Nanobody edits against a WYL domain protein from a Tissierellia bacterium

The target was a WYL domain-containing protein from a Tissierellia bacterium, possibly just one domain of it, and the site lay along its beta strands.

Target sequence: MKVVAKPIEVLAVFSTDGNIRPYRFRVESQNHMQMIRVDRVICVEEERVAGIHAIHFDCRSRINDQEVMYQLRYQTHDCRWILFKI

Starting nanobody sequence: EVQLVESGGGLVQPGGSLRLSCAASGFTFGLYTLAWFRQAPGKEREGVSGIFNLDGRIYYADSVKGRFTISSDNAKNTVYLQMNSLRPEDTAVYYCARVHYLDDVRTGNTDHTYWGKGTLVTVSS

This is the structural model for those sequences.
Amino acid sequence: MKVVAKPIEVLAVFSTDGNIRPYRFRVESQNHMQMIRVDRVICVEEERVAGIHAIHFDCRSRINDQEVMYQLRYQTHDCRWILFKI
Amino acid sequence: EVQLVESGGGLVQPGGSLRLSCAASGFTFGLYTLAWFRQAPGKEREGVSGIFNLDGRIYYADSVKGRFTISSDNAKNTVYLQMNSLRPEDTAVYYCARVHYLDDVRTGNTDHTYWGKGTLVTVSS
Repeated sequence: MKVVAKPIEVLAVFSTDGNIRPYRFRVESQNHMQMIRVDRVICVEEERVAGIHAIHFDCRSRINDQEVMYQLRYQTHDCRWILFKI
Repeated sequence: EVQLVESGGGLVQPGGSLRLSCAASGFTFGLYTLAWFRQAPGKEREGVSGIFNLDGRIYYADSVKGRFTISSDNAKNTVYLQMNSLRPEDTAVYYCARVHYLDDVRTGNTDHTYWGKGTLVTVSS
């Protein structure tokens, strides 16, 4: 996977039991917005670096008949989502 | 600090039942995979069952499928193992674990795994 660190818009559900699940996101590619469904979250990991809390989602989606692995990150302090690796 | 505290172990006759509990703290329970492993004397630790709390996917080892049921209660930060139709070969120390991938329970890959101290289950006449 290659680090791209792109800011993204995410549709996610924040459940009453503290669960956070991303369902789809939009990312700019070649001067247009591309929508990608999150077909499966494989694992999740919380990370704190210098007091910054982020949640890493390792994901898998089928895009153009190919299975693609990528990582989304949710930074809890400022509520920003990043497509970090693809 | 990740903490996992098992309870519910004990002595039971063959064919009996036990319910193990694992109280978890130090992480956001609803995001992680929780699992049960077991280790019989003189044997390697093996995966028994796991649940990915994010979406509810579950794994069972073939040796326990149909007899054991894993469940979780996110409100109580607790994962359970209901063990029915117990056999002498189920005798082991049972460990609660937080694993990285659900498939790690099947393969026994314990990289990035956090462990409880274990609870003893003895199945004996």

The site comprised target residues Gly18 to Pro22, Arg40 to Glu47, Ile55, Phe57 and Asp58. Numbering is sequential along each chain and follows no antibody scheme. All structures and binding outcomes here came from a structure prediction model, and none was measured.

Each variant was built on and compared with the template, meaning the best design up to that point. The first template was the starting nanobody, which the model could not place reliably on the target.

The first variant combined F27L and Y32W in CDR1 and was disfavored by the calculation. One aromatic side chain became aliphatic and another grew larger. Neither design had a dependable pose, so contacts could not explain the difference, and the edits were dropped.

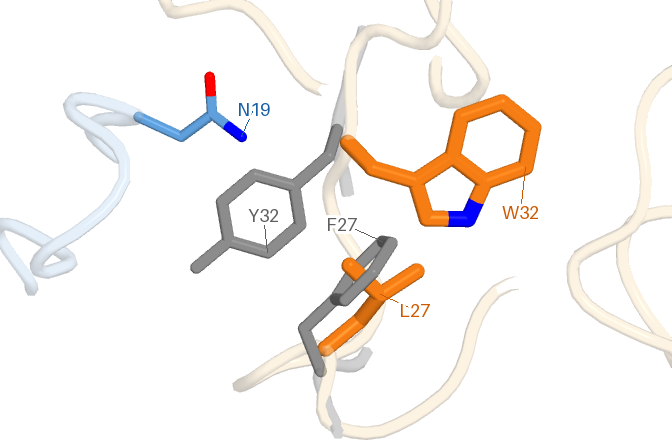
Y32W and F27L near target Asn19, with the old binder laid onto the new pose, old side chains in gray, new ones in orange and target residues in blue. Dashes in these pictures mark polar contacts in a single prediction; the text counts only contacts that most of the models share.

T28K with G30L, also in CDR1, was disfavored. The pair added a positive charge and replaced a flexible glycine with a hydrophobic residue. The nanobody's position remained uncertain, leaving no interface to interpret.

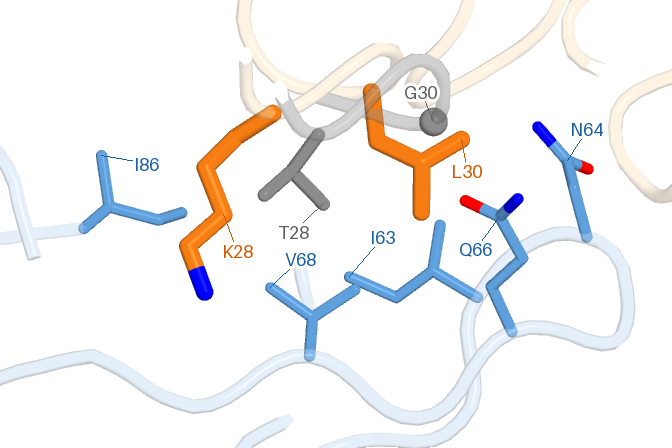
T28K and G30L with target Ile63, Asn64, Gln66, Val68 and Ile86, the old binder laid onto the new pose.

The calculation disfavored F52Y in CDR2. This edit added only a hydroxyl to the ring, but with no reliable pose before or after, its cost could not be traced to a contact. Phe52 stayed.

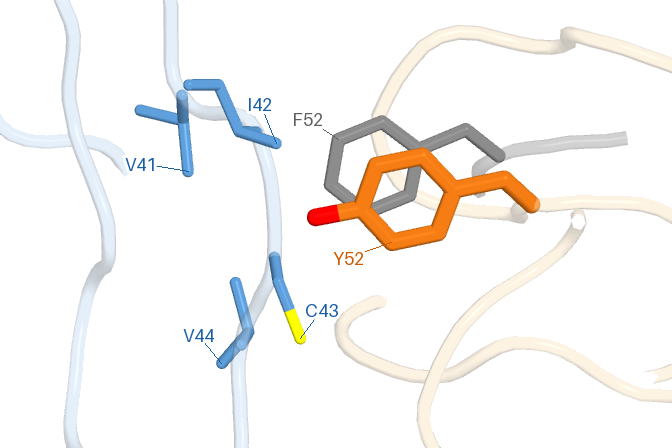
F52Y beside target Val41, Ile42, Cys43 and Val44.

H112R in CDR3 was favored by the calculation. The nanobody now took a defined pose, with Arg112 forming a salt bridge to target Glu45. Arginine is longer than histidine and stays positively charged, which probably suited this acidic stretch of strand. In the same pose, CDR1 lay against target Asn19 and Val44 to Glu46, and CDR2 against Arg21 and Val41. This variant became the template.

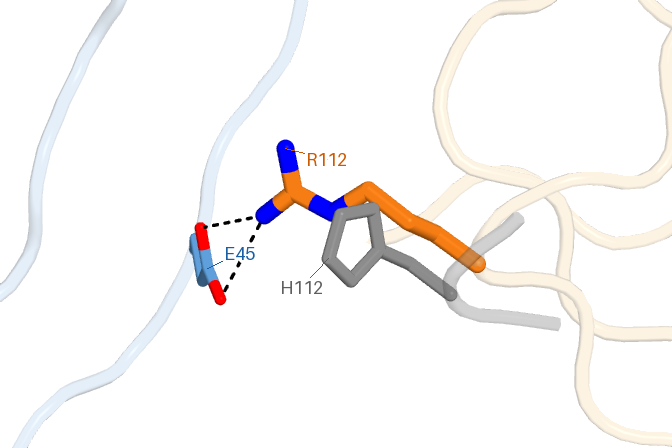
H112R with target Glu45.

D55L in CDR2 together with R112S in CDR3 was strongly disfavored. Binder Asp55 had only grazed target Arg21, while Arg112 had paired with Glu45, and the variant had no reliable pose. Serine can neither reach as far as arginine nor supply its charge, so the lost salt bridge was a likely cause, though the leucine may have contributed.

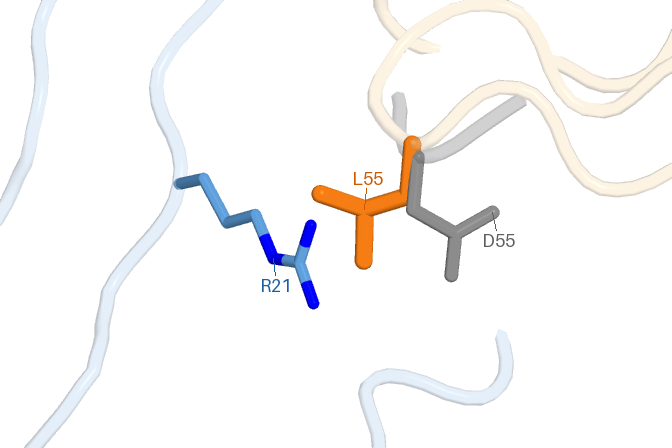
D55L near target Arg21, with the variant laid onto the earlier design's pose.

The CDR1 pair L31F and Y32T was strongly disfavored by the calculation. In the template, Leu31 had rested against target Asn19, Val44, Glu46 and Ile55. Tyr32 had lain along Glu45 and Glu46, hydrogen bonding to both the backbone and side chain of Glu46. The pose became uncertain after the edits. Threonine was probably too short to stand in for tyrosine, but the effect of Phe31 could not be separated out.

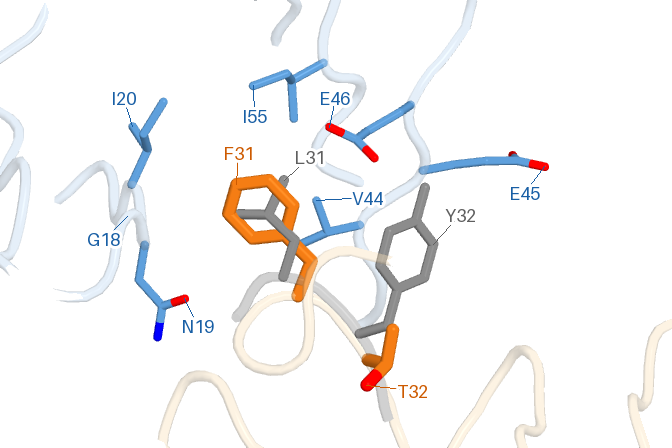
L31F and Y32T among target Asn19, Val44, Glu45, Glu46 and Ile55.

Y32H in CDR1 with L54K in CDR2 was also strongly disfavored. Binder Leu54 had packed against target Asn19, Arg21 and Val41, with its backbone hydrogen bonded to Asn19. Lysine would bring a positive charge close to Arg21, and histidine would shorten the reach toward Glu46. Either might explain why the model no longer settled on a pose.

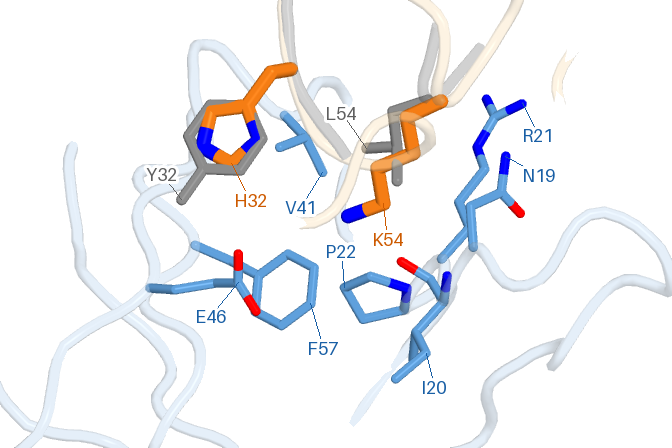
L54K and Y32H near target Asn19, Arg21, Val41 and Glu46, with the variant laid onto the earlier design's pose.

R112E, made alone in CDR3, was strongly disfavored by the calculation. A carboxylate replaced the partner of target Glu45, presumably turning attraction into repulsion, and the defined pose disappeared. Alongside the histidine and serine results, this pointed to a preference for positive charge at binder position 112.

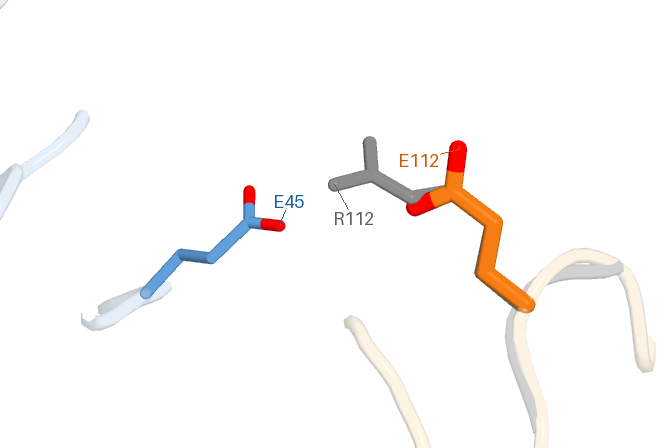
R112E near target Glu45, with the variant laid onto the earlier design's pose.

The calculation disfavored G30P with Y32K in CDR1. Binder Gly30 had made only glancing contact with target Asn19, but proline restricts a backbone that glycine leaves free. Lysine offered a charge complementary to Glu45 and Glu46 while giving up the tyrosine's ring and hydroxyl. No dependable pose emerged, and the two effects could not be told apart.

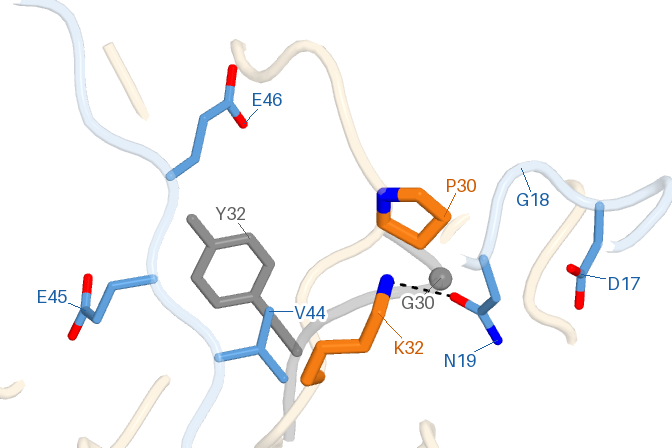
Y32K and G30P with target Asn19, Val44, Glu45 and Glu46.

L31N in CDR1 combined with Y101W in CDR3 was strongly disfavored. Asparagine put a small polar group where leucine had covered target Val44 and Ile55. Tryptophan enlarged a side chain that had lain against Ile42 and Cys43. Lost hydrophobic contact or crowding could each account for the uncertain pose that followed.

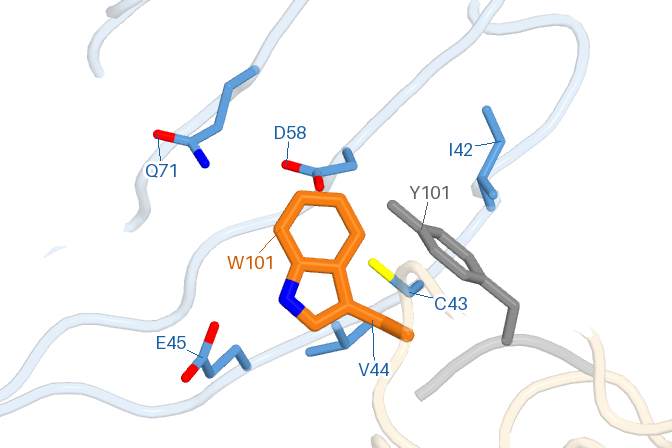
Y101W near target Ile42, Cys43 and Asp58, with the variant laid onto the earlier design's pose.

L31Y in CDR1 with L54Y in CDR2 was strongly favored by the calculation. Tyr31 kept the leucine's contacts with target Asn19, Val44, Glu46 and Ile55. Tyr54 still touched Arg21 and Val41, but now also reached Val44 and Phe57 and hydrogen bonded to the backbone of Ile20. Its own backbone bonded to Arg21 in place of Asn19.

Elsewhere, binder Tyr101 gained packing and a hydrogen bond with target Asp58. Around Glu46, binder Thr28 lost its backbone hydrogen bond and Tyr32 lost its packing and side-chain bond. A ring that covers hydrophobic surface while its hydroxyl meets exposed backbone seemed well suited to these strands, although neither tyrosine was tested alone. Both entered the template.

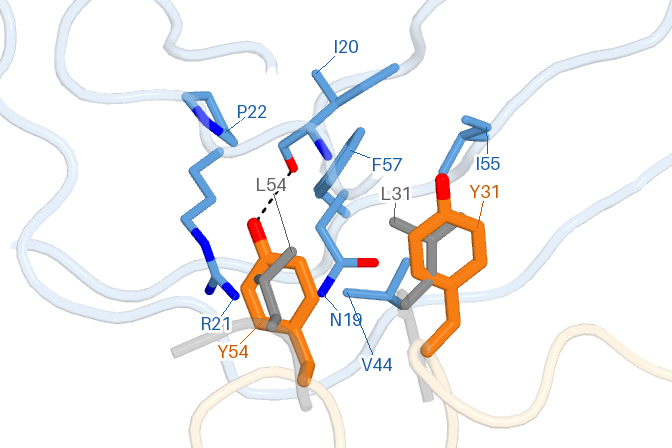
L54Y and L31Y with target Asn19, Ile20, Arg21, Val44, Ile55 and Phe57.

The CDR2 edits Y54R and R57L were strongly disfavored. Binder Arg57 had packed against target Arg40, despite their like charges, and hydrogen bonded to the backbone of Val41. Leucine could not make that bond with its side chain, and Arg54 traded the tyrosine ring for a positive charge near Arg21. The nanobody could no longer be placed reliably. As with lysine earlier, a cation at position 54 may have been a poor match.

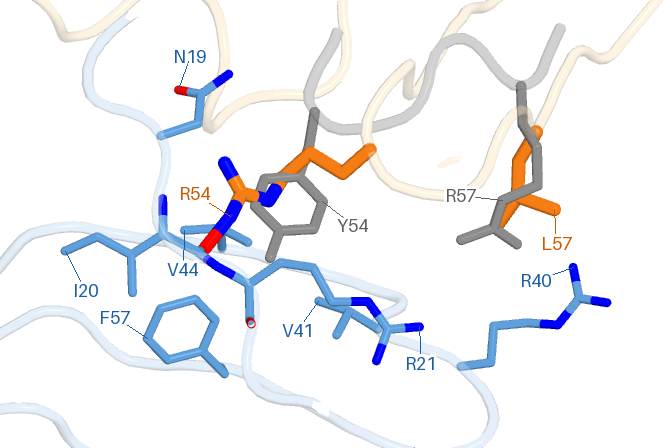
Y54R and R57L with target Ile20, Arg21, Arg40, Val41, Val44 and Phe57.

Y31V in CDR1 with H100N in CDR3 was disfavored by the calculation. Val31 retained contact with target Val44 but fell short of Asn19, Glu46 and Ile55. Where His100 had packed against Cys43, Asn100 merely brushed Ile42, Cys43 and Glu45. The pose survived, and the smaller side chains appeared to leave a thinner interface.

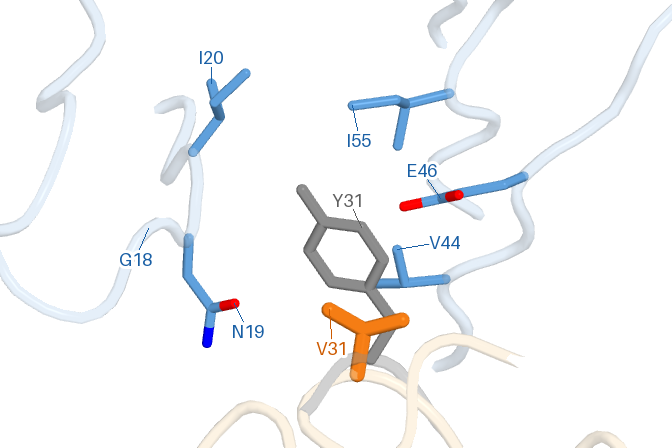
Y31V with target Asn19, Val44, Glu46 and Ile55.

T28I in CDR1 with Y101H in CDR3 was likewise disfavored. Ile28 packed against target Glu46 and bonded to it through the backbone, replacing the threonine's side-chain hydrogen bond. His101 stayed on Ile42 and Cys43 but did not reach Asp58. Binder Tyr31 gained a hydrogen bond to the Ile20 backbone and Tyr32 one to Glu46, while Tyr31 no longer packed against Glu46, nor His100 against Cys43. These mixed changes gave no clear cause.

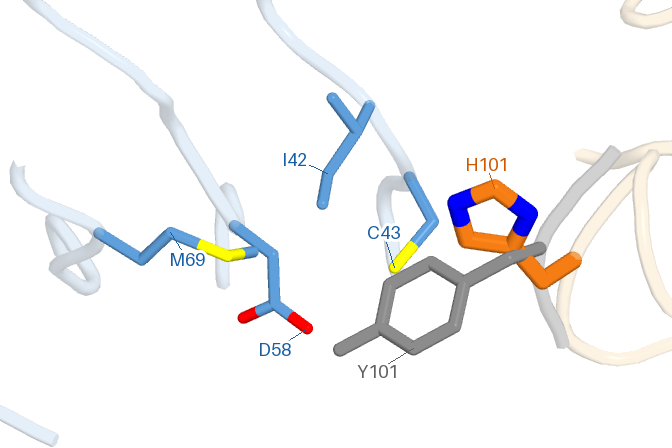
Y101H with target Ile42, Cys43, Asp58 and Met69.

The calculation strongly disfavored F52K with D55Q in CDR2. Binder Phe52 had covered target Val41, Ile42 and Cys43, whereas Asp55 had been only marginally in contact with Arg21 and Val41. The variant lacked a reliable pose. Putting a charge on that nonpolar stretch seemed the likelier cause, though removing the acid near Arg21 could also have mattered.

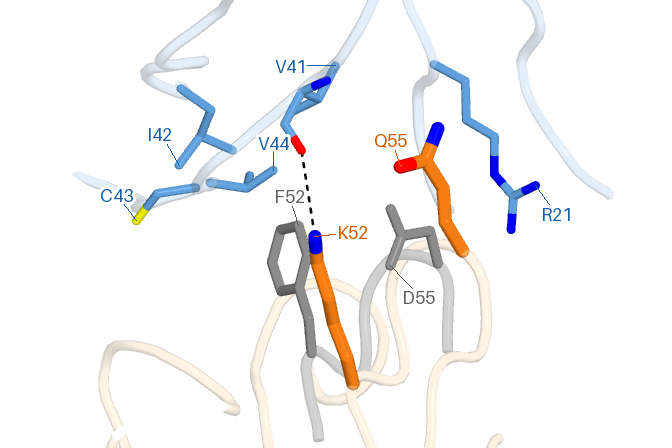
F52K and D55Q with target Arg21, Val41, Ile42, Cys43 and Val44.

Y32F in CDR1 with R57Y in CDR2 was strongly disfavored by the calculation. The pose held, with Phe32 still against target Glu45 and Tyr57 against Arg40. However, the hydrogen bonds from these positions to the backbones of Glu46 and Val41 were both gone. Relieving the like-charge pairing with Arg40 did not compensate, which suggested that one or both backbone bonds mattered.

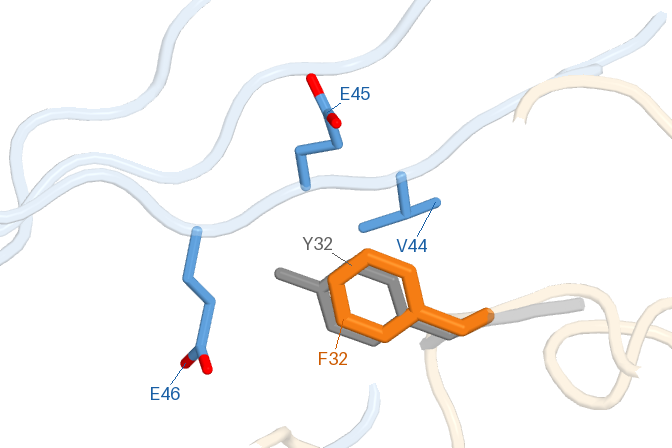
Y32F with target Val44, Glu45 and Glu46.

H100K with Y101R in CDR3 was favored by the calculation. Lys100 kept the contact with target Cys43 and extended to Glu45. Arg101 remained on Ile42 and Cys43 but gave up the tyrosine's contacts with Asp58, so those were apparently dispensable. Binder Arg112 gained a salt bridge to Glu47, and Tyr31 a hydrogen bond to the Ile20 backbone. Long, positive side chains plausibly suited this acidic neighborhood, though neither new residue formed a salt bridge itself and neither was tested alone. Both edits were kept.

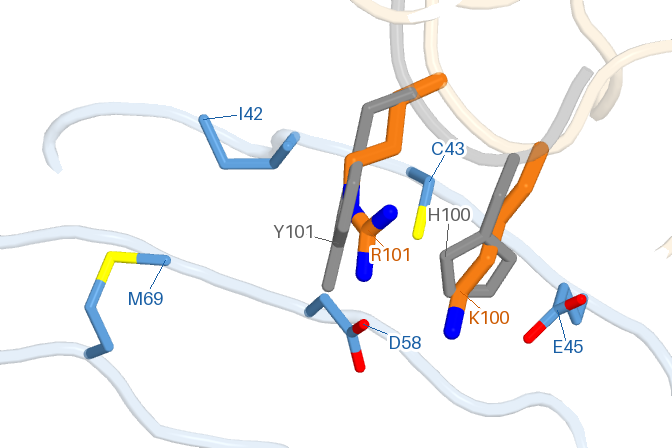
Y101R and H100K with target Ile42, Cys43, Glu45, Asp58 and Met69.

That variant was the best overall, carrying L31Y, L54Y, H100K, Y101R and H112R. The calculation strongly favored it over the starting nanobody, and its interface was predicted with confidence.

Final nanobody sequence: EVQLVESGGGLVQPGGSLRLSCAASGFTFGYYTLAWFRQAPGKEREGVSGIFNYDGRIYYADSVKGRFTISSDNAKNTVYLQMNSLRPEDTAVYYCARVKRLDDVRTGNTDRTYWGKGTLVTVSS

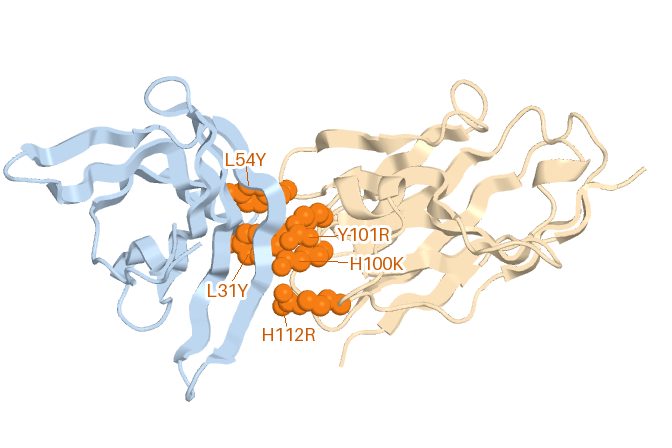
The whole final complex, with the target in pale blue, the binder in pale orange and side chains that differ from the start as orange spheres.

For this target, the predictions favored a positively charged CDR3. The clearest case was arginine at binder position 112, pairing with target Glu45 and Glu47. Lysine at 100 and arginine at 101 were favored together, lying along Ile42, Cys43 and Glu45.

On the more hydrophobic surface, the predictions favored aromatic side chains: Phe52 over target Val41 to Cys43, Tyr31 over Val44 and Ile55, and Tyr54 over Val41, Val44 and Phe57, with both tyrosines bonding to the Ile20 backbone. They also favored keeping side chains that hydrogen bond to the target's main chain, namely Tyr32 to Glu46 and Arg57 to Val41, even with Arg40 close by. Binder Thr28 and Gly30 added hydrogen bonds to Glu46 and Asn19.

The predictions argued most directly against an acid at binder position 112. Other changes to avoid, inferred from paired edits, were positive charges at 52 or 54, small side chains at 31, and replacement of Tyr32 or Arg57.